# Fitting an antibody to a BppU N-terminal domain-containing protein

The site on this target, a BppU N-terminal domain-containing protein, poses a mixed chemical problem. Its strands display aromatic and aliphatic side chains among charged ones, so a binder must cover greasy surface while leaving polar groups with either water or a partner.

Target sequence: MDSLRYVIGERKYVRLFVYSYKNEPFYVRAAEYELLNPAGEIETSGTCDVTAVENGTNILVLVEPKLEGTYTLKIDYDIGEEHLKKSVEIEVVADD

Starting antibody Fv: VH: QVQLQESGPGLVKPSQTLSLSCTVSGGSVSNSDYQWSWIRQYPGKGLEWIGYIHGGGPTDYNPSLKSRITISQHTSENQFSLKLNSVTVADTAVYYCARDDIAKLTDFAFDIWGQGTMVTVSS VL: QSVLTQPPSASGSPGQSVTISCTGTSSDPDLLDNASWYQHHPGKAPKLIISEVSKRPSGVPDRFSGSKSGNTASLTVSGLQAEDEAEYYCSSFGPKYGFVFGGGTKLTVL

A model of the two together, with the target as the first chain:
């Protein structure tokens, strides 16, 4: 599980790069995300920005957590018939 | 410590193909944590991103140059290369190779650069 | 039109502070949320001095600082020294434009 650190008030893209190590064409059909706050509630959700490159894909999510504490960013995406999932833990700390 | 060094001819004639190599020292060009970019600086002007090759093989190119660019990985020499077809005087620039740590999911910066190589396109 | 706009020049005297701005195109108001800054002395490799708006890589003096307000990122160089005379470039990445650079600012130490 990847982990990130935010300071409260930050708003940043999270970039996931997905690719085929066989250097074969593939296509991400859909990518969706949920941002879960420390209480486990969905704070935001929606479609990700998807940019195809040759034999790879950038999946981008703009994240601006509103509370301090541990968030979970869940990204679900489809490649062909496969349904794949990625989770990123985000620790949000005070602005000192 | 990781270092990047550009190499290639300093003078290229119009309509020919510009070919450059970047040698990676202290690291692996095939490490999938990194993307390896070519960036150029026009005389007296700013910087332009040309494209990258990901350590795993995928490429992405600046749309304005895409039809003329090939970036390739040469793992046995620990290098990556740029070919730019059909050059004109407008392609005269200092060419840099640079590294982007894509495993840092929120960091979109080139943390290591080569020293640059000047390429002049002239008859 | 430029995606990232910087003033072409800035100046200050030794010991003063100078702020260099970088304004993103209004069509992408989130563009500078991942702004980075590079210091470039002619004939040398560009050097990353700020990433993620305000983070300094190891080895960068703390007199370099970065911030953002709205669609404008700022690099502040305090306690100016002669070696700070260089060109400074802002940069960002986004889904619409990929990697982009500002036009650069030539900082002169008077």
């Amino acid at each position: 599980m990847d982990s990130l650190r935010y300071v409260i008030g930050e708003r940043k893209y999270v970039r996931l790069f997905v690719y085929s190590y066989k250097n074969e064409p593939f296509y991400v059909r859909a990518a969706e995300y949920e941002l879960l706050n420390p209480a486990g509630e969905i704070e935001t959700s929606g479609t990700c920005d998807v940019t195809a490159v040759e034999n790879g894909t950038n999946i981008l999510v703009l994240v601006e957590p509103k509370l301090e504490g541990t968030y979970t960013l869940k990204i679900d995406y489809d490649i062909g018939e496969e349904h794949l999932k990625k989770s990123v833990e985000i620790e949000v700390v005070a602005d000192d | 410590q990781v270092q990047l060094q550009e190499s290639g001819p300093g003078l290229v004639k119009p309509s020919q193909t510009l070919s450059l190599s970047c040698t990676v020292s202290g690291g692996s060009v095939s490490n999938s944590d990194y993307q390896w970019s070519w960036i150029r600086q026009y005389p007296g002007k700013g910087l332009e991103w040309i494209g990258y090759i990901h350590g795993g093989g995928p490429t992405d190119y600046n749309p304005s140059l895409k039809s003329r660019i090939t970036i390739s990985q040469h793992t046995s020499e620990n290098q990556f290369s740029l070919k730019l077809n059909s050059v004109t005087v407008a392609d005269t620039a200092v060419y840099y190779c640079a590294r982007d740590d894509i495993a840092k999911l929120t960091d979109f910066a080139f943390d290591i650069w080569g020293q640059g190589t000047m390429v002049t396109v002239s008859s | 039109q430029s995606v990232l706009t910087q003033p072409p020049s800035a100046s200050g005297s030794p010991g003063q502070s100078v702020t260099i701005s970088c304004t993103g195109t209004s069509s992408d108001p989130d563009l500078l949320d991942n702004a980075s800054w590079y210091q470039h002395h002619p004939g040398k490799a560009p050097k990353l001095i700020i990433s993620e708006v305000s983070k300094r890589p190891s080895g960068v003096p703390d007199r370099f600082s970065g911030s953002k307000s709205g669609n404008t990122a700022s690099l502040t160089v305090s306690g100016l020294q002669a070696e700070d005379e260089a060109e400074y470039y802002c940069s960002s990445f986004g889904p619409k434009y990929g990697f982009v650079f500002g036009g650069g600012t030539k900082l002169t130490v008077l």

Binder residues are marked HC (heavy chain) or LC (light chain), and numbering runs sequentially along each chain. Every structure and outcome here is a computed view of the interface, not a laboratory measurement. Each variant is compared with its parent, the best design so far.

## 1. HC G56M and HC F108Y

In terms of predicted binding, HC G56M with HC F108Y makes the binder far inferior to the parent. In the parent, HC G56 grazes target Y19, and HC F108 rests against target Y13, R15 and L60. The variant cannot be placed reliably, so there are no new contacts to explain the loss. Both mutations are discarded.

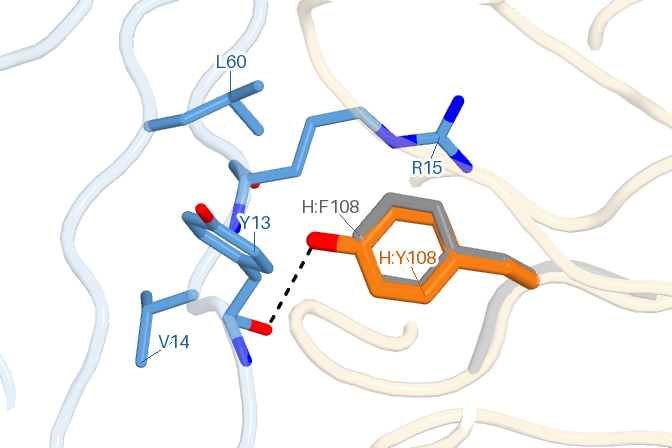
HC F108Y near target Y13, V14, R15 and L60, with the old side chain gray, the new one orange and target residues blue. In every panel, a dashed line is a polar contact in that particular model; the text counts only contacts that most of the models share.

## 2. HC D107E and LC D30N

With HC D107E and LC D30N, the complex is expected to be more stable. HC E107 loses a backbone hydrogen bond to target R15. LC N30 gives up a salt bridge to target R11 but keeps L62 and adds Y13. Nearby, LC N34 now packs against target K12 and Y13 and hydrogen-bonds to the Y13 backbone. Better seating of CDR-L1 may outweigh the losses, though neither mutation is tested alone. This variant becomes the parent.

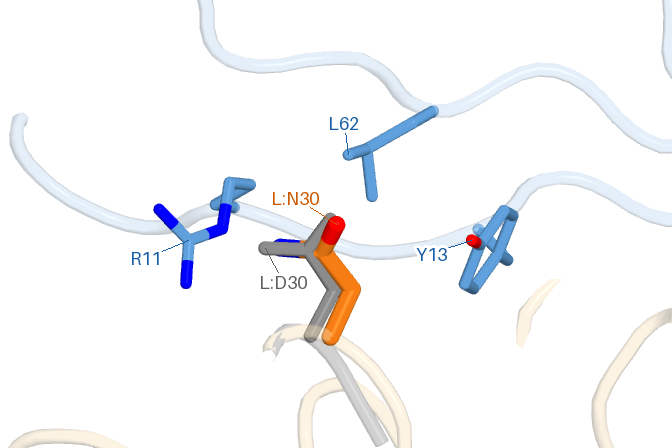
LC D30N beside target R11, Y13 and L62.

## 3. HC H54N and LC N30F

Predicted affinity following HC H54N and LC N30F falls sharply relative to the parent. In CDR-H2, histidine spans target F17 and Y19, whereas the smaller asparagine reaches only F17. LC F30 keeps target L62 but trades Y13 for R11. Each position loses a tyrosine contact, and either loss could matter. The parent stays.

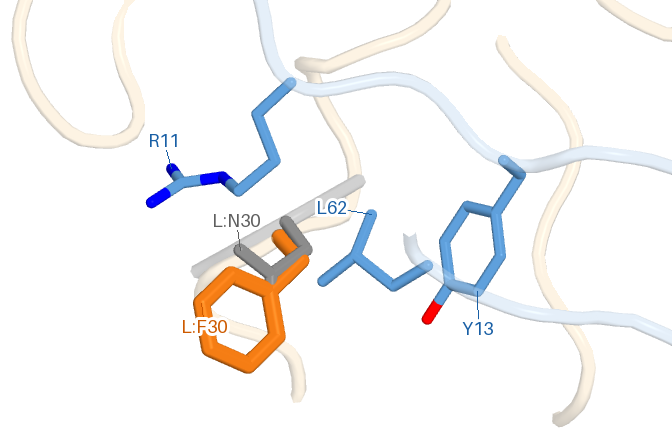
LC N30F beside target R11, Y13 and L62.

## 4. HC D60Q and LC N34F

HC D60Q and LC N34F are predicted to make a much poorer binder than the parent. HC Q60 touches target V53, as aspartate does. LC F34 still meets target Y13, but its ring cannot supply the hydrogen bond to that backbone, and the K12 contact disappears. LC N30 also leaves target Y13, suggesting a disturbed CDR-L1. Neither mutation is kept.

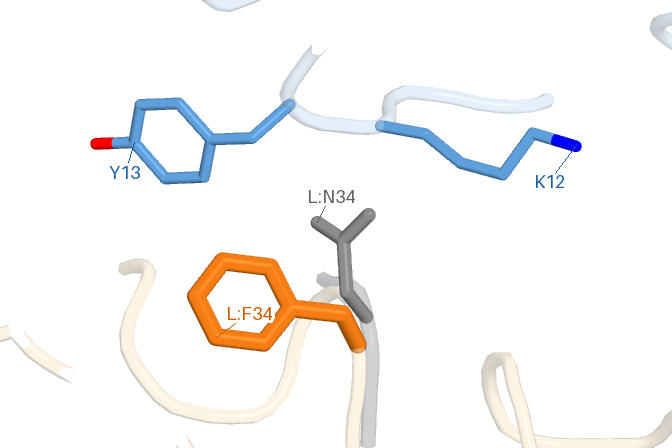
LC N34F with target K12 and Y13.

## 5. HC H54F and LC N34F

If the binder acquires HC H54F and LC N34F, the modelled complex is far less stable. In the parent, HC H54 lies against target F17 and Y19, while LC N34 engages target K12 and Y13. Phenylalanine removes side-chain hydrogen bonding at both positions, but without a trustworthy structure the cause remains open. The parent is retained.

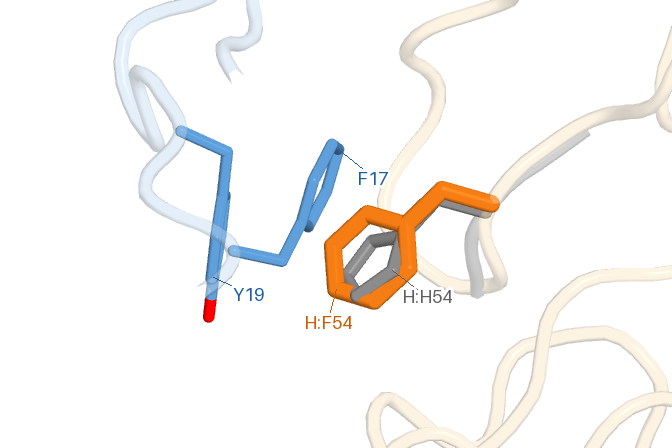
HC H54F with target F17 and Y19.

## 6. HC T59P and LC E52I

Computed affinity drops steeply after HC T59P and LC E52I. Proline, lacking both a backbone NH and a hydroxyl, loses the threonine's hydrogen bonds to target E54. In CDR-L2, isoleucine reduces a salt bridge with target K12 to simple packing. LC N30 and LC N34 also lose contacts around target Y13. Lost polar pairing is a plausible cause, and both mutations are dropped.

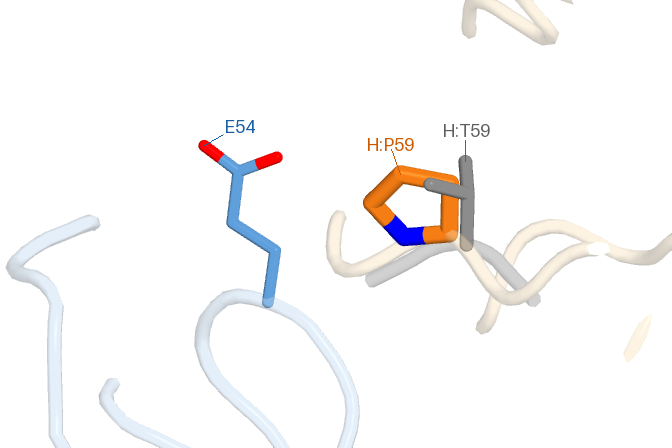
HC T59P beside target E54.

## 7. HC T106L and LC N30M

For predicted binding, HC T106L with LC N30M is far inferior to the parent. In CDR-H3, leucine adds target Y6 and K12 to the threonine's L4 and V14 contacts, while HC L105 leaves target D2. LC M30, like phenylalanine earlier, exchanges target Y13 for R11. The repetition hints that bulk fits poorly there, although the leucine may share responsibility. The parent stands.

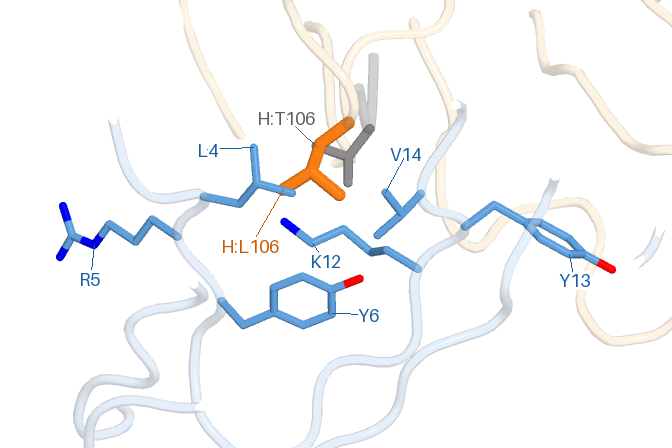
HC T106L among target L4, Y6, K12 and V14.

## 8. HC T59N and HC I102Y

Given HC T59N and HC I102Y, the complex is expected to be less stable. HC Y102 keeps target R15 and F17, adds L16 and hydrogen-bonds to the F17 backbone, while HC Y52 gains target F17 and N58. However, HC N59 loses the hydrogen bonds to target E54, which may cost more than the additions return. The variant is set aside.

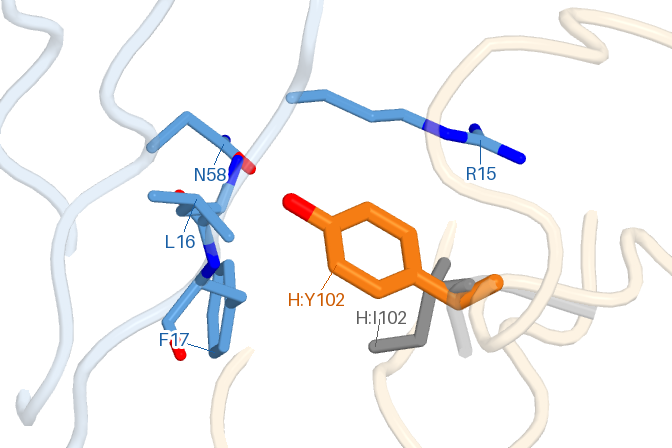
HC I102Y with target R15, L16, F17 and N58.

## 9. LC D33A

Predicted affinity increases over the parent following LC D33A. Aspartate packs against target R11 and forms a salt bridge with it; alanine instead touches target Y13. LC K68 also no longer sits close to the like charge of target R11. Exposed salt bridges often yield little because water competes for both charges, so a small nonpolar contact and less repulsion may be worth more. LC D33A joins the parent.

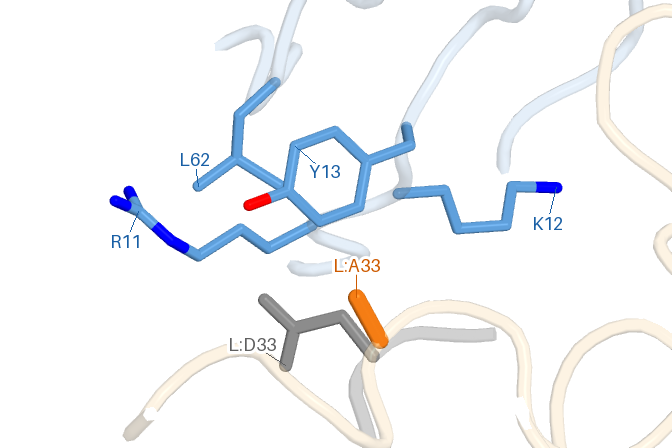
LC D33A near target R11, K12, Y13 and L62.

## 10. LC Y97L and LC F99Y

LC Y97L and LC F99Y make the binder superior to the parent in predicted binding. Neither residue at LC position 97 contacts the target consistently. LC F99 only brushes target R15, whereas tyrosine, with its added hydroxyl, hydrogen-bonds to it. LC P95 shifts from target D49 to T51 and L60. The new bond is an appealing explanation, but either mutation could reshape CDR-L3. Both are carried forward.

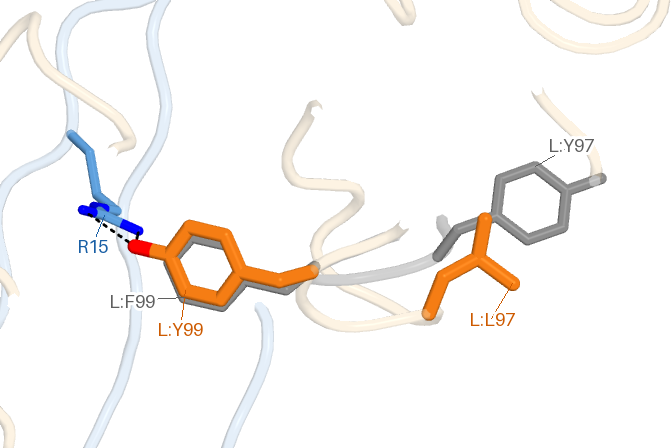
LC F99Y and LC Y97L with target R15.

## 11. HC L105W and LC Y99L

Once the binder takes on HC L105W and LC Y99L, the modelled complex is less stable. Tryptophan preserves the leucine's contacts with target L4, V14, V88 and the R15 backbone, and extends to L16 and K86. LC L99 loses the hydrogen bond to target R15. This supports a role for that bond without showing whether tryptophan is tolerated. The parent is unchanged.

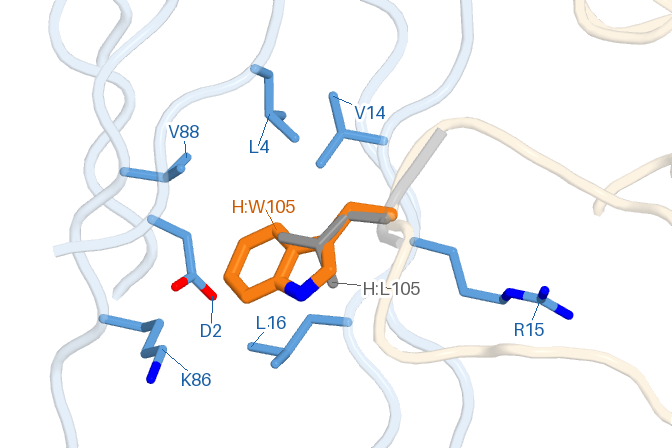
HC L105W among target L4, V14, R15, L16, K86 and V88.

## 12. HC P58R and LC P95D

Computed affinity decreases with HC P58R and LC P95D. Arginine hydrogen-bonds to target S20, K22 and N55 but abandons the proline's packing against F17 and Y19, and HC T59 loses its backbone bond to target E54. LC D95 leaves target L60 and brings a negative charge near target D49. Both lost packing and repulsion may contribute. Neither mutation is adopted.

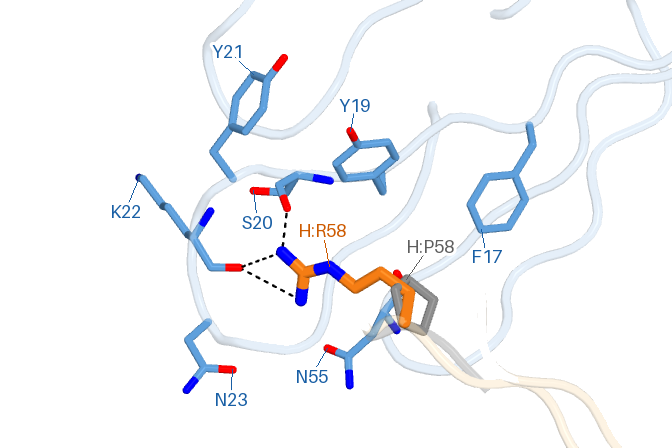
HC P58R near target F17, Y19, S20, K22 and N55.

## 13. HC T59S and LC N30S

HC T59S with LC N30S is predicted to bind less well than the parent. HC S59 retains the backbone bond to target E54 and adds another hydrogen bond to it. LC S30 keeps target Y13 but loses L62 and the hydrogen bond that asparagine makes to R11 in the current parent. LC P95 also slips off target T51 and L60. Serine may be too short at LC position 30. The parent stays.

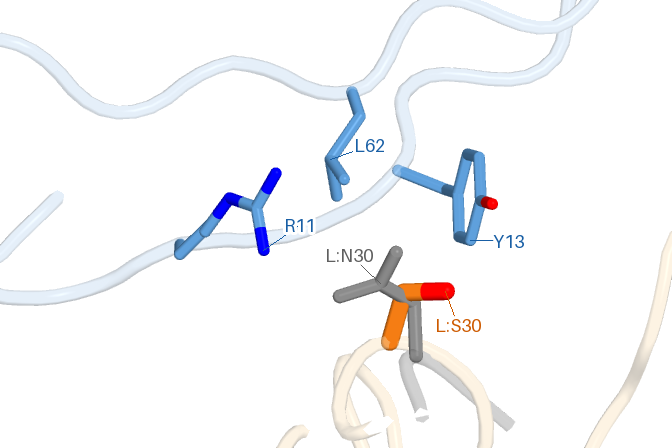
LC N30S beside target R11, Y13 and L62.

## 14. HC L105D and HC T106Y

With HC L105D and HC T106Y, the complex is expected to be much less stable. HC D105 keeps the backbone bond to target R15 but loses the packing against L4, V14 and V88. HC Y106 holds target L4 and loses V14. A carboxylate is costly to bury and probably suits this hydrophobic patch poorly. Both mutations are discarded.

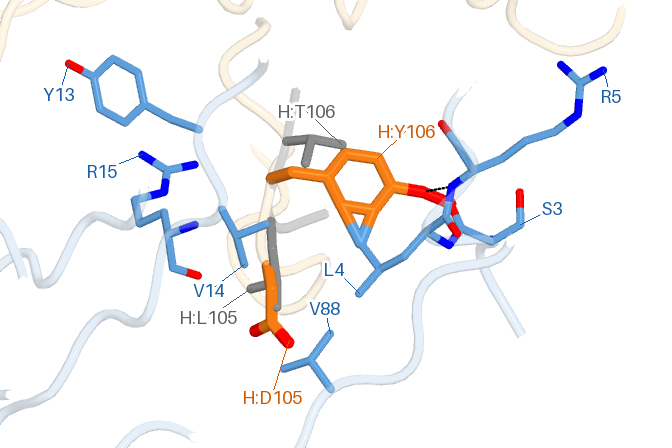
HC L105D and HC T106Y with target L4, V14, R15 and V88.

## 15. HC G56R and HC P58N

Relative to the parent, predicted affinity declines after HC G56R and HC P58N. HC R56 lies against target Y19 and Y21, where glycine makes little contact. HC N58 keeps target F17 and hydrogen-bonds to the E54 and N55 backbone, but both it and HC S32 lose target Y19. Again, added hydrogen bonds may not replace the proline's shape and rigidity. The parent is kept.

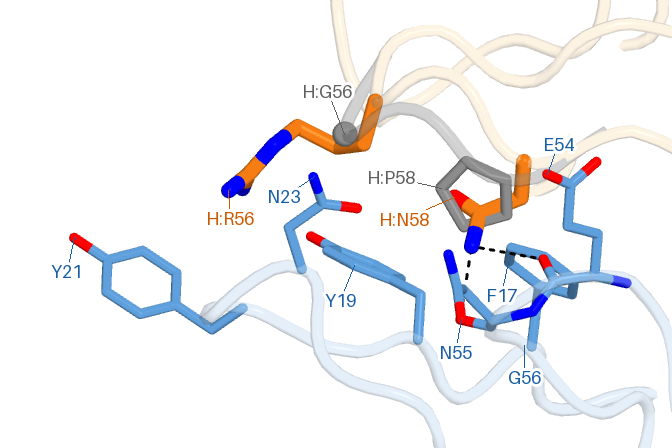
HC P58N and HC G56R near target F17, Y19, Y21, E54 and N55.

## What this target wants from a binder

The best design is variant 10, which carries HC D107E and LC D30N, D33A, Y97L and F99Y. It is predicted to bind far better than the starting antibody, and its interface is modelled with confidence.

Final sequence: VH: QVQLQESGPGLVKPSQTLSLSCTVSGGSVSNSDYQWSWIRQYPGKGLEWIGYIHGGGPTDYNPSLKSRITISQHTSENQFSLKLNSVTVADTAVYYCARDDIAKLTEFAFDIWGQGTMVTVSS VL: QSVLTQPPSASGSPGQSVTISCTGTSSDPNLLANASWYQHHPGKAPKLIISEVSKRPSGVPDRFSGSKSGNTASLTVSGLQAEDEAEYYCSSFGPKLGYVFGGGTKLTVL

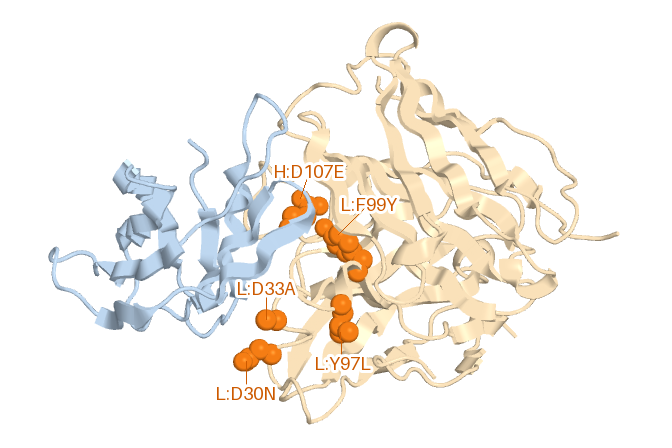
The final complex, with the target pale blue, the binder pale orange and side chains that differ from the start as orange spheres.

Because most mutations come in pairs, preferences at single positions are inferences. In CDR-H3, the predictions favor hydrophobic HC L105 against target L4, V14 and V88, with compact HC T106 beside it. They favor surrounding target R15 with a salt bridge from HC D100, a backbone bond from HC L105, a hydrogen bond from LC Y99 and the rings of HC F108 and LC F93.

Around target Y13, they favor small, neutral side chains: amides at LC N30 and N34, and alanine at LC position 33. Acidic LC E52 pairs with neighboring target K12. Target F17 and Y19 appear best served by the rings of HC H54 and P58, with HC T59 bonded to the target E54 backbone.

The predictions argue against charge on the hydrophobic patch, an acid near target D49, bulky hydrophobic residues at LC positions 30 and 34, and extra contacts bought at the expense of CDR-H2's ring packing or backbone pairing.